How does a small helical protein hold on to a surface where greasy side chains lie among carboxylates, histidines and exposed backbone? That was the problem posed by this site on the NIF system FeS cluster assembly NifU C-terminal domain-containing protein from Campylobacterota.

The target sequence was: MPFSDEDIYEAVKHHLPVVEEYIKSHGGGMNLLGVKDGNVFIQLIGTCHGCSMSLMTTKMVVERRLKELIHPNLNVINVETGQEGEIPQDLYRG

The starting minibinder, 64 residues long, was: SVEELIKEAEELVKKIYRLDPKVGEEAGRAFNVFMENQGDKEDDMRIYVHMLKRVVAKLEAALQ

Computed backbone of the complex, before any changes:
């Protein structure tokens, strides 16, 4: 990965309106939690859980889009409710 | 213009290749994918050029 976690984080923020627009059209949302070692930590949120789109499918859409816009080797990790203590404490968060 | 930003990005990728060929391969692949998939080219290209400049600065600092 040539890009730093700081640069990846800022690029994700730049592209976030486009990605959020897609998610919001399906009744959901996302929070960007931070970046560590090329891993983009997000939390998917919404009223449509279990009705139109699975969390795995939504995460895959977000990941594919960010790979296209930033770097193919980045990964997206969804942090589920109750798993916030399992993320790295030293994420780049802005 | 976006054409000037694209030329700048291409030169930055070439420079990364000269400084570290393995890093240059990764950056070149990512740049090619980015060029195939961007929506708003000028603003997106400006951000991408910024990221490439930071890669160059990191590699140059490591060589001193």
């Amino acid at each position: 990965m040539p890009f730093s976690d700081e640069d990846i984080y800022e690029a994700v923020k730049h592209h976030l309106p486009v990605v959020e627009e897609y998610i919001k059209s399906h009744g959901g949302g996302m929070n960007l939690l931070g970046v560590k070692d090329g891993n983009v930590f997000i939390q998917l949120i919404g009223t449509c859980h279990g009705c139109s789109m699975s969390l795995m499918t939504t995460k895959m859409v977000v990941e594919r889009r960010l790979k296209e816009l930033i770097h193919p080797n980045l990964n997206v990790i969804n942090v589920e409710t109750g798993q916030e203590g399992e993320i790295p404490q030293d994420l780049y968060r802005g | 213009s976006v054409e000037e930003l694209i030329k700048e990005a291409e030169e930055l990728v070439k420079k990364i290749y000269r400084l570290d060929p393995k890093v240059g391969e990764e950056a070149g692949r990512a740049f090619n994918v980015f060029m195939e998939n961007q929506g708003d080219k000028e603003d997106d290209m400006r951000i991408y050029v910024h990221m490439l400049k930071r890669v160059v600065a990191k590699l140059e600092a490591a060589l001193q």

All structures and outcomes here were computed rather than measured, with the effect of each change inferred from a model's assessment of the interface.

The binder's second helix lay against the target's N terminus and its stretch from Glu68 to His71. The third faced target Phe3 and the helix running from Glu6 to His15. Each binder mutant was built on the best design so far, the incumbent, and compared with it.

We begin with p.Val33Glu, at a second-helix valine that rested against target Glu68. The change was predicted to be damaging. The glutamate still reached Glu68, but placed one negative charge beside another, so repulsion was the likely cause.

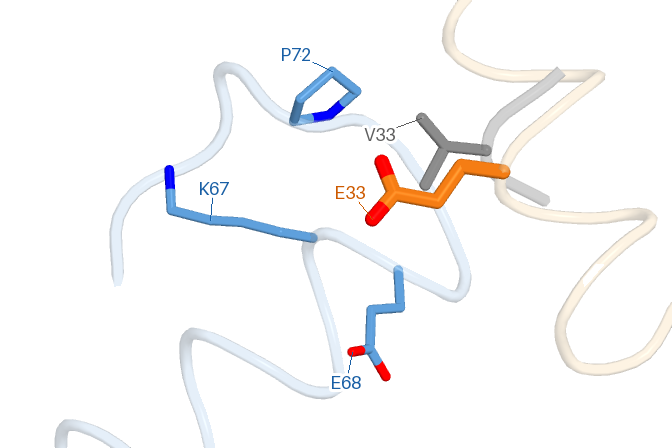
Binder change p.Val33Glu near target Lys67, Glu68 and Pro72, with the old side chain gray, the new one orange and target residues blue. Here and below, any dashes link polar atoms that lie close in one sampled model; some don't hold up in repeat predictions, and the text doesn't count them.

Next, p.Arg29Gln and p.Lys58Arg altered the second and third helices, where neither old residue had a steady target partner. This mutant outperformed the start in silico and became the incumbent. Arg58 formed a salt bridge with target Asp7 and a hydrogen bond to the Pro2 backbone, while Gln29 grazed target Pro72. Arginine's broad guanidinium group may have helped by serving both partners, although the changes were not separated.

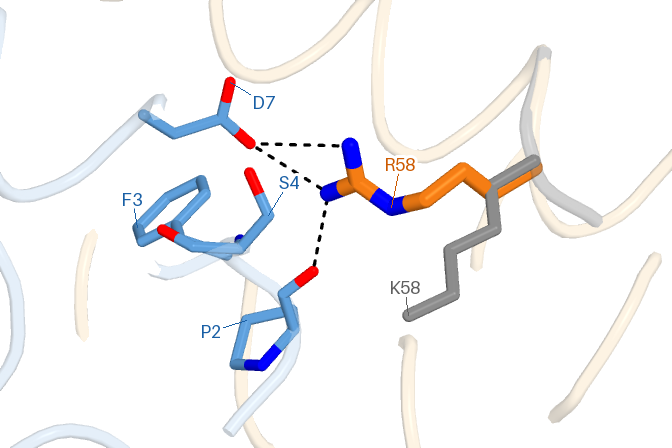
Binder change p.Lys58Arg with target Pro2, Phe3, Ser4 and Asp7.

On the third helix, p.Arg54Glu replaced an arginine that formed salt bridges with target Glu6 and Asp7. It was computed to be strongly unfavorable. The glutamate lay against Asp7 without those bridges, and an acid was probably repelled by this acidic patch.

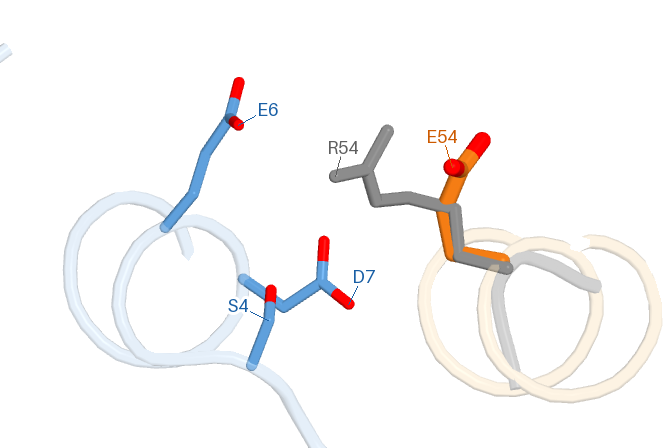
Binder change p.Arg54Glu beside target Ser4, Glu6 and Asp7.

The pair p.Val55Tyr and p.Arg58Ala changed a valine touching target Pro2 and Phe3, and the arginine linking Pro2 and Asp7. The result was a far poorer predicted binder. Tyr55 touched only target Pro2, Ala58 had no lasting contact, and binder Glu26 lost its hydrogen bonds to the target. Both added bulk and the missing arginine could have loosened this end.

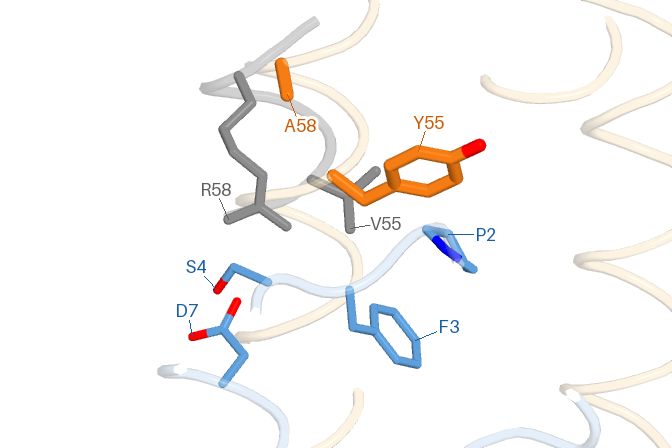
Binder changes p.Val55Tyr and p.Arg58Ala near target Pro2, Phe3 and Asp7.

With p.Phe34Asn and p.Arg54Lys, the binder exchanged a ring lying on target Leu69 and the arginine paired with Glu6 and Asp7. It underperformed badly in silico. Asn34 found no steady partner, while Lys54 bridged to target Asp7 and Glu10. Since charge pairing survived, lost hydrophobic contact was a plausible cause, though lysine may have contributed.

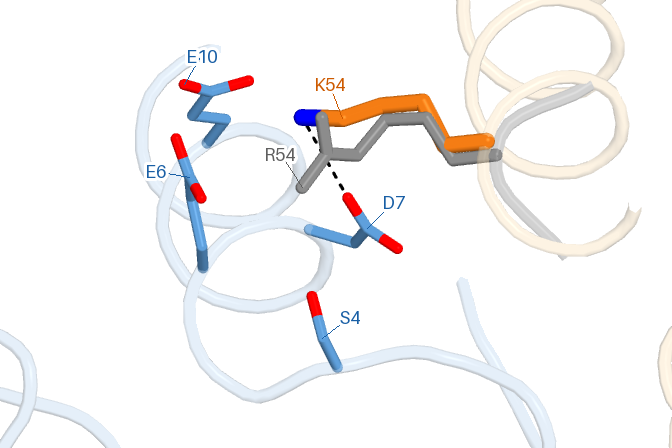
Binder change p.Arg54Lys with target Glu6, Asp7 and Glu10.

Another mutant combined p.Met51Lys with p.Arg54Gln. The methionine had nestled among target Phe3, Asp7 and Ala11, a helical turn from the arginine's salt bridges. The combination was predicted to be severely damaging, and the binder could not be placed reliably. Burying a charge in a largely nonpolar spot may have been costly, but there were no dependable contacts to check.

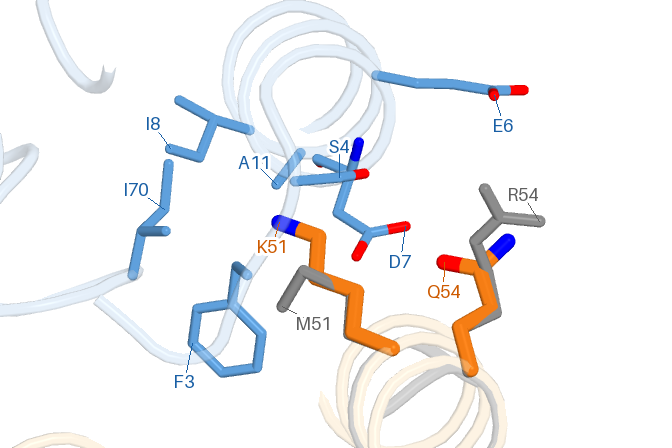
Binder changes p.Met51Lys and p.Arg54Gln, laid onto the earlier design's pose, near target Phe3, Glu6, Asp7 and Ala11.

Back on the second helix, p.Ala27Val and p.Phe34His changed residues touching target Pro2 and Leu69, respectively. This was computed to be unfavorable. Val27 still met Pro2 and His34 hydrogen-bonded to the Leu69 backbone, but binder Val23 and Glu26 lost contacts. The branched valine may have crowded its neighbors, or histidine may have covered the leucine less well.

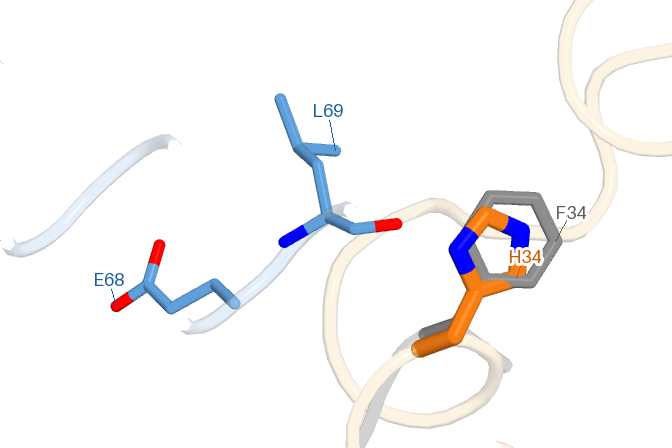
Binder change p.Phe34His beside target Glu68 and Leu69.

Then p.Arg54Asn put a short amide in place of the arginine bridging target Glu6 and Asp7. It was predicted to be tolerated, with no clear gain, so arginine stayed. Asn54 hydrogen-bonded to Asp7, and binder Ile47 and Tyr48 gained packing. Apparently a positive charge was not essential here.

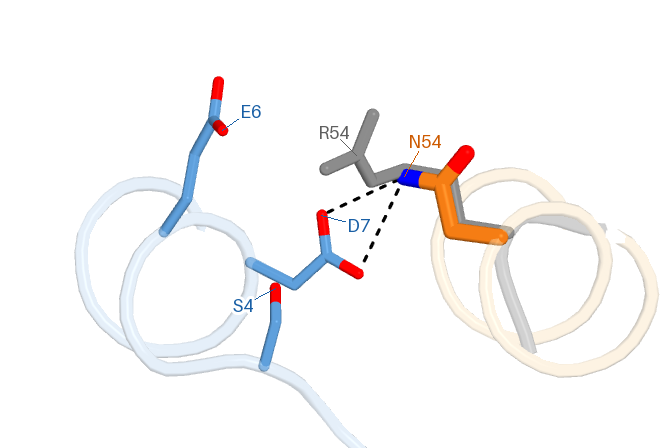
Binder change p.Arg54Asn near target Ser4, Glu6 and Asp7.

The changes p.Asn37Lys and p.Arg58Lys replaced an asparagine against target Glu68 and the arginine holding Pro2 and Asp7. In silico, the mutant roughly matched the incumbent, which remained. Lys37 still touched Glu68, while Lys58 had no steady partner. Either the arginine's contacts were worth little, or Lys37 compensated near the target's acid.

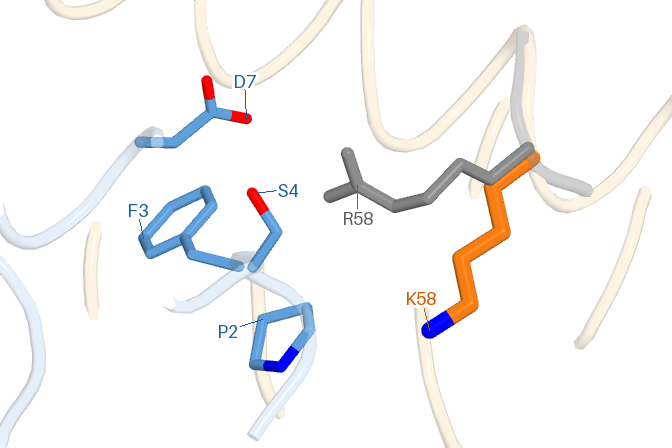
Binder change p.Arg58Lys with target Pro2, Ser4 and Asp7.

Early in the third helix, p.Asp44Pro removed an aspartate that hydrogen-bonded to target His14 and touched His15. The change was computed to be about neutral and was not kept. Proline only brushed target His15 and Leu69, while binder Tyr48 traded its hydrogen bond to target Ile70 for packing. Helices often accept proline near their start, which may explain the tolerance.

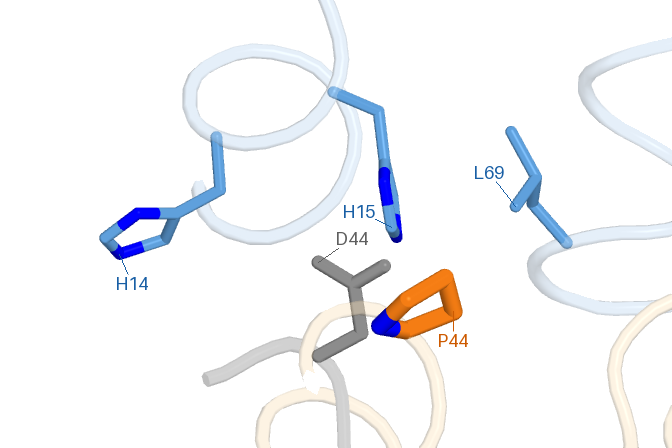
Binder change p.Asp44Pro among target His14, His15 and Leu69.

Next came p.Glu26Met with p.Ala30Tyr. The glutamate had hydrogen-bonded to the target's Met1 backbone and, through its own backbone, to His71, which the alanine also touched. This was a much poorer predicted binder, with no trustworthy bound arrangement. Lost polar contact and a ring too large for the space were both possible reasons.

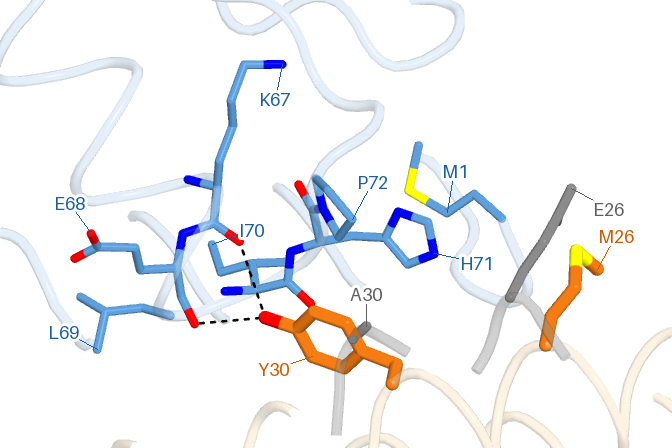
Binder changes p.Glu26Met and p.Ala30Tyr near target Met1, His71 and Pro72.

The change p.Gln38Asn shortened a second-helix side chain resting on target Leu69. It was predicted to be advantageous and was carried forward. Asn38 kept that contact and added a hydrogen bond to target Arg65, while binder Ile47, Tyr48 and Arg54 gained packing. The shorter amide perhaps allowed a closer fit, although binder Asn37 left target Glu68.

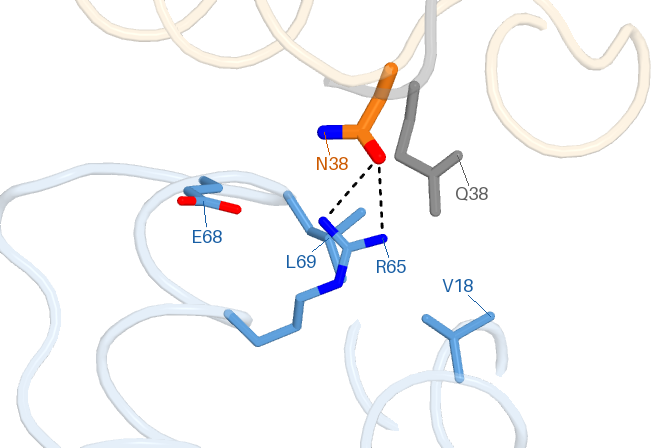
Binder change p.Gln38Asn with target Arg65, Glu68 and Leu69.

On that incumbent, p.Leu52Ala and p.Arg54Glu replaced a leucine that had touched target Phe3 in the starting design and the arginine paired with Glu6 and Asp7. The pair was computed to be highly unfavorable. No reliable placement emerged, but charge reversal alone had already been very damaging in silico, so the leucine's share was unknown.

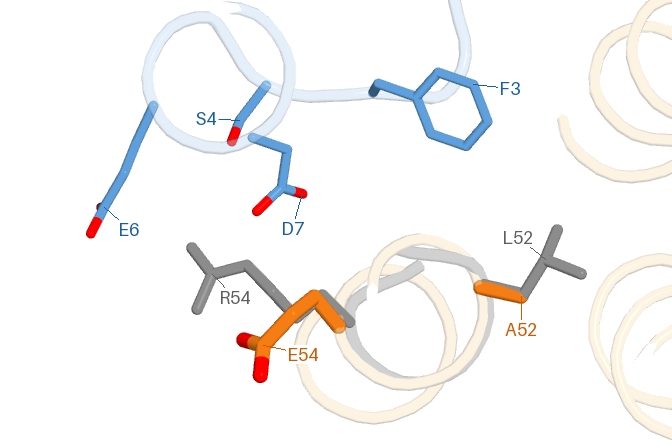
Binder changes p.Leu52Ala and p.Arg54Glu beside target Phe3, Glu6 and Asp7.

In p.Ile47Tyr with p.Val55Gly, the old isoleucine lay on target Ala11 and His14, and the valine on Pro2 and Phe3. The changes were predicted to be tolerated, leaving the incumbent in place. Tyr47 retained the packing and hydrogen-bonded to the target's Glu10 backbone, whereas Gly55 scarcely reached Pro2. A gain may have offset a loss.

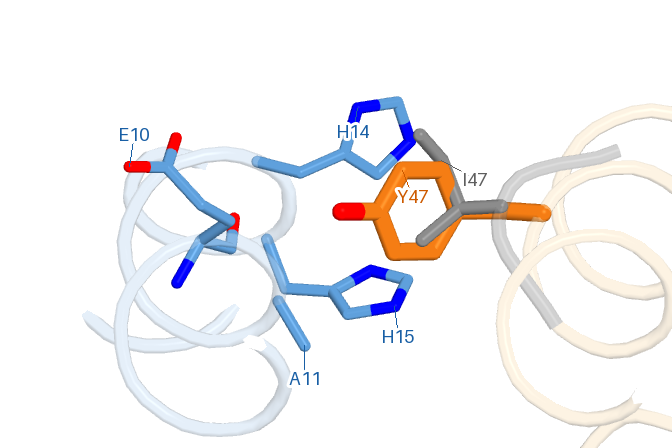
Binder change p.Ile47Tyr near target Glu10, Ala11, His14 and His15.

The single change p.Ala27Tyr put an aromatic ring where a methyl group met target Pro2. The mutant underperformed by a wide margin in silico, and its position on the target was uncertain. Most likely the ring had too little room.

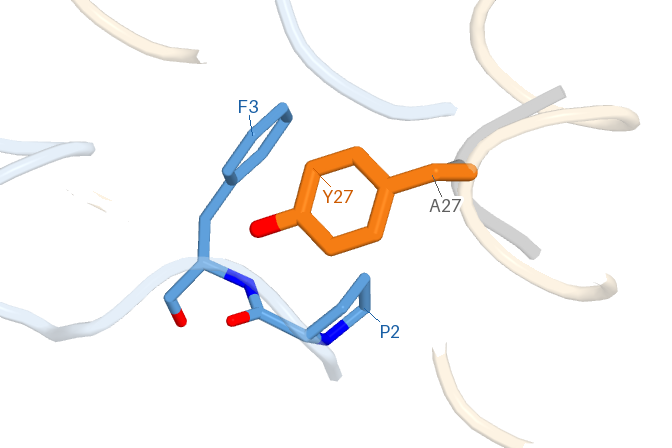
Binder change p.Ala27Tyr beside target Pro2 and Phe3.

Then p.Asp44Thr and p.Arg58Met altered the aspartate at target His14 and His15 and the arginine at Pro2 and Asp7. Together they were predicted to be very damaging. Thr44 kept only target His15, and Met58 just skimmed Pro2. Other mutants had tolerated losing either residue's polar bonds, so the combined loss, or these particular replacements, may have mattered.

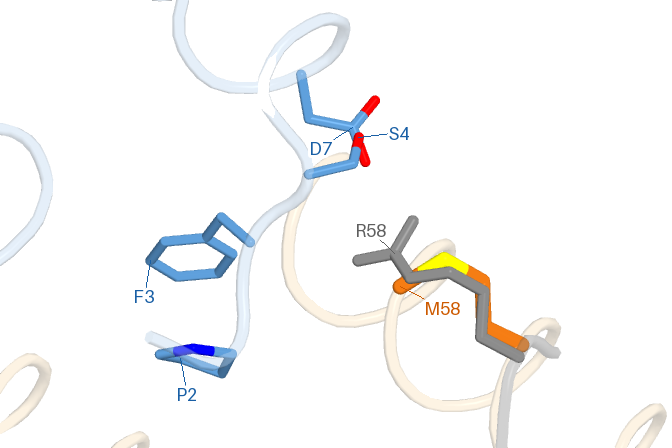
Binder change p.Arg58Met with target Pro2, Ser4 and Asp7.

The changes p.Ala27Leu and p.Ala30Leu enlarged alanines facing target Pro2 and His71. A far poorer predicted binder resulted. The leucines kept those partners, with Leu27 adding target Phe3 and Leu30 adding Pro2, yet binder Glu26 lost its hydrogen bonds and binder Lys41 approached the like-charged target Arg65. The extra bulk probably shifted the helix.

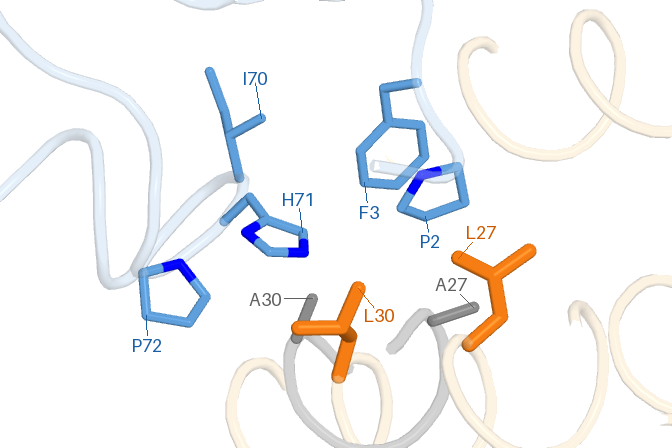
Binder changes p.Ala27Leu and p.Ala30Leu near target Pro2, Phe3 and His71.

With p.Ala30Phe and p.Val33Tyr, rings replaced small residues touching target His71 and Glu68. This was computed to be strongly unfavorable. Phe30 spread across target Phe3, Ile70, His71 and Pro72, and Tyr33 met Pro72, but binder Glu26 and Gln29 lost contacts. The rings seemed to gain their packing at the expense of the surrounding fit.

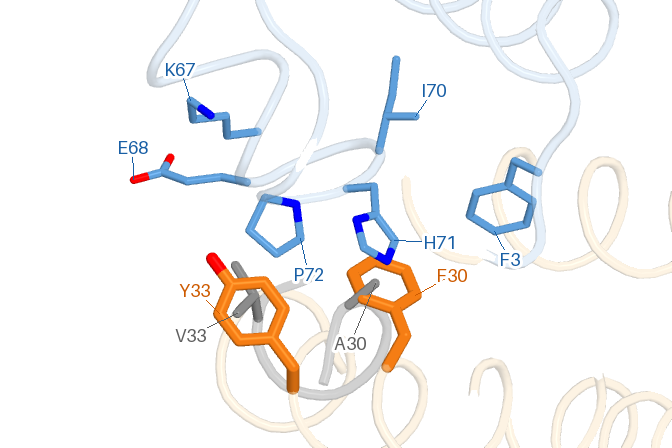
Binder changes p.Ala30Phe and p.Val33Tyr among target Phe3, Glu68, His71 and Pro72.

The pairing of p.Asp44Pro with p.Tyr48Phe changed the aspartate at target His14 and His15, and a tyrosine that touched target Phe3 and Ile70 and hydrogen-bonded to the latter's backbone. It outperformed the incumbent in silico, and both changes were kept. Pro44 settled on target Leu69, Phe48 stayed on Phe3, and binder Asn38 bonded to the target's Glu68 backbone. Proline alone had been neutral on an earlier incumbent, where the tyrosine lost its hydrogen bond, so removing an unpartnered hydroxyl may have helped. That change was never tested alone.

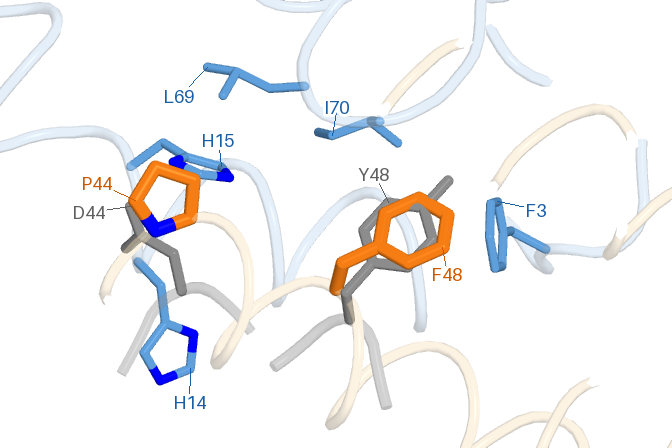
Binder changes p.Asp44Pro and p.Tyr48Phe with target Phe3, His14, His15, Leu69 and Ile70.

That mutant was the best overall and a far better predicted binder than the start, with a confidently modelled interface. It carried p.Arg29Gln, p.Gln38Asn, p.Asp44Pro, p.Tyr48Phe and p.Lys58Arg.

Its sequence was: SVEELIKEAEELVKKIYRLDPKVGEEAGQAFNVFMENNGDKEDPMRIFVHMLKRVVARLEAALQ

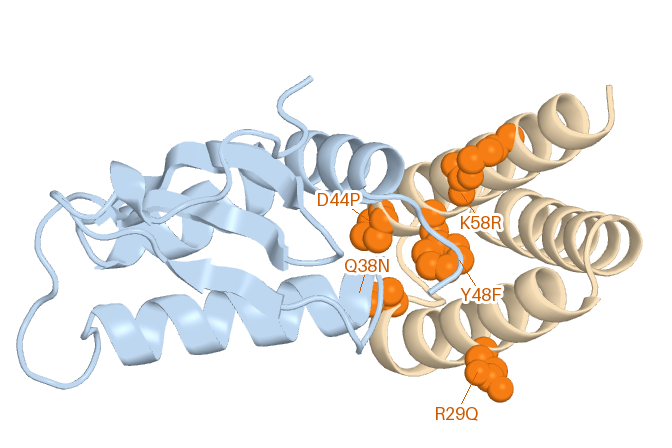
The whole final complex, with the target pale blue, the binder pale orange and side chains that differ from the start as orange spheres.

So what did this target want? The predictions favored a nonpolar center, with binder Phe48, Met51 and Val55 around target Phe3, binder Ile47 against target Ala11, His14 and His15, and binder Phe34 and Pro44 on target Leu69. Around it they favored polar partners: binder Glu26 and the short amide of Asn38 for exposed target backbone, and arginines at binder positions 54 and 58 for the acidic patch, although asparagine served about as well at 54.

They also favored keeping binder positions 27 and 30 as small as alanine, since every mutant that enlarged them fared worse, even when it added contacts. They disfavored glutamate at binder positions 33 and 54, opposite the target's own acids, and, on the less certain evidence of paired changes, polar or charged replacements for binder Phe34 and Met51.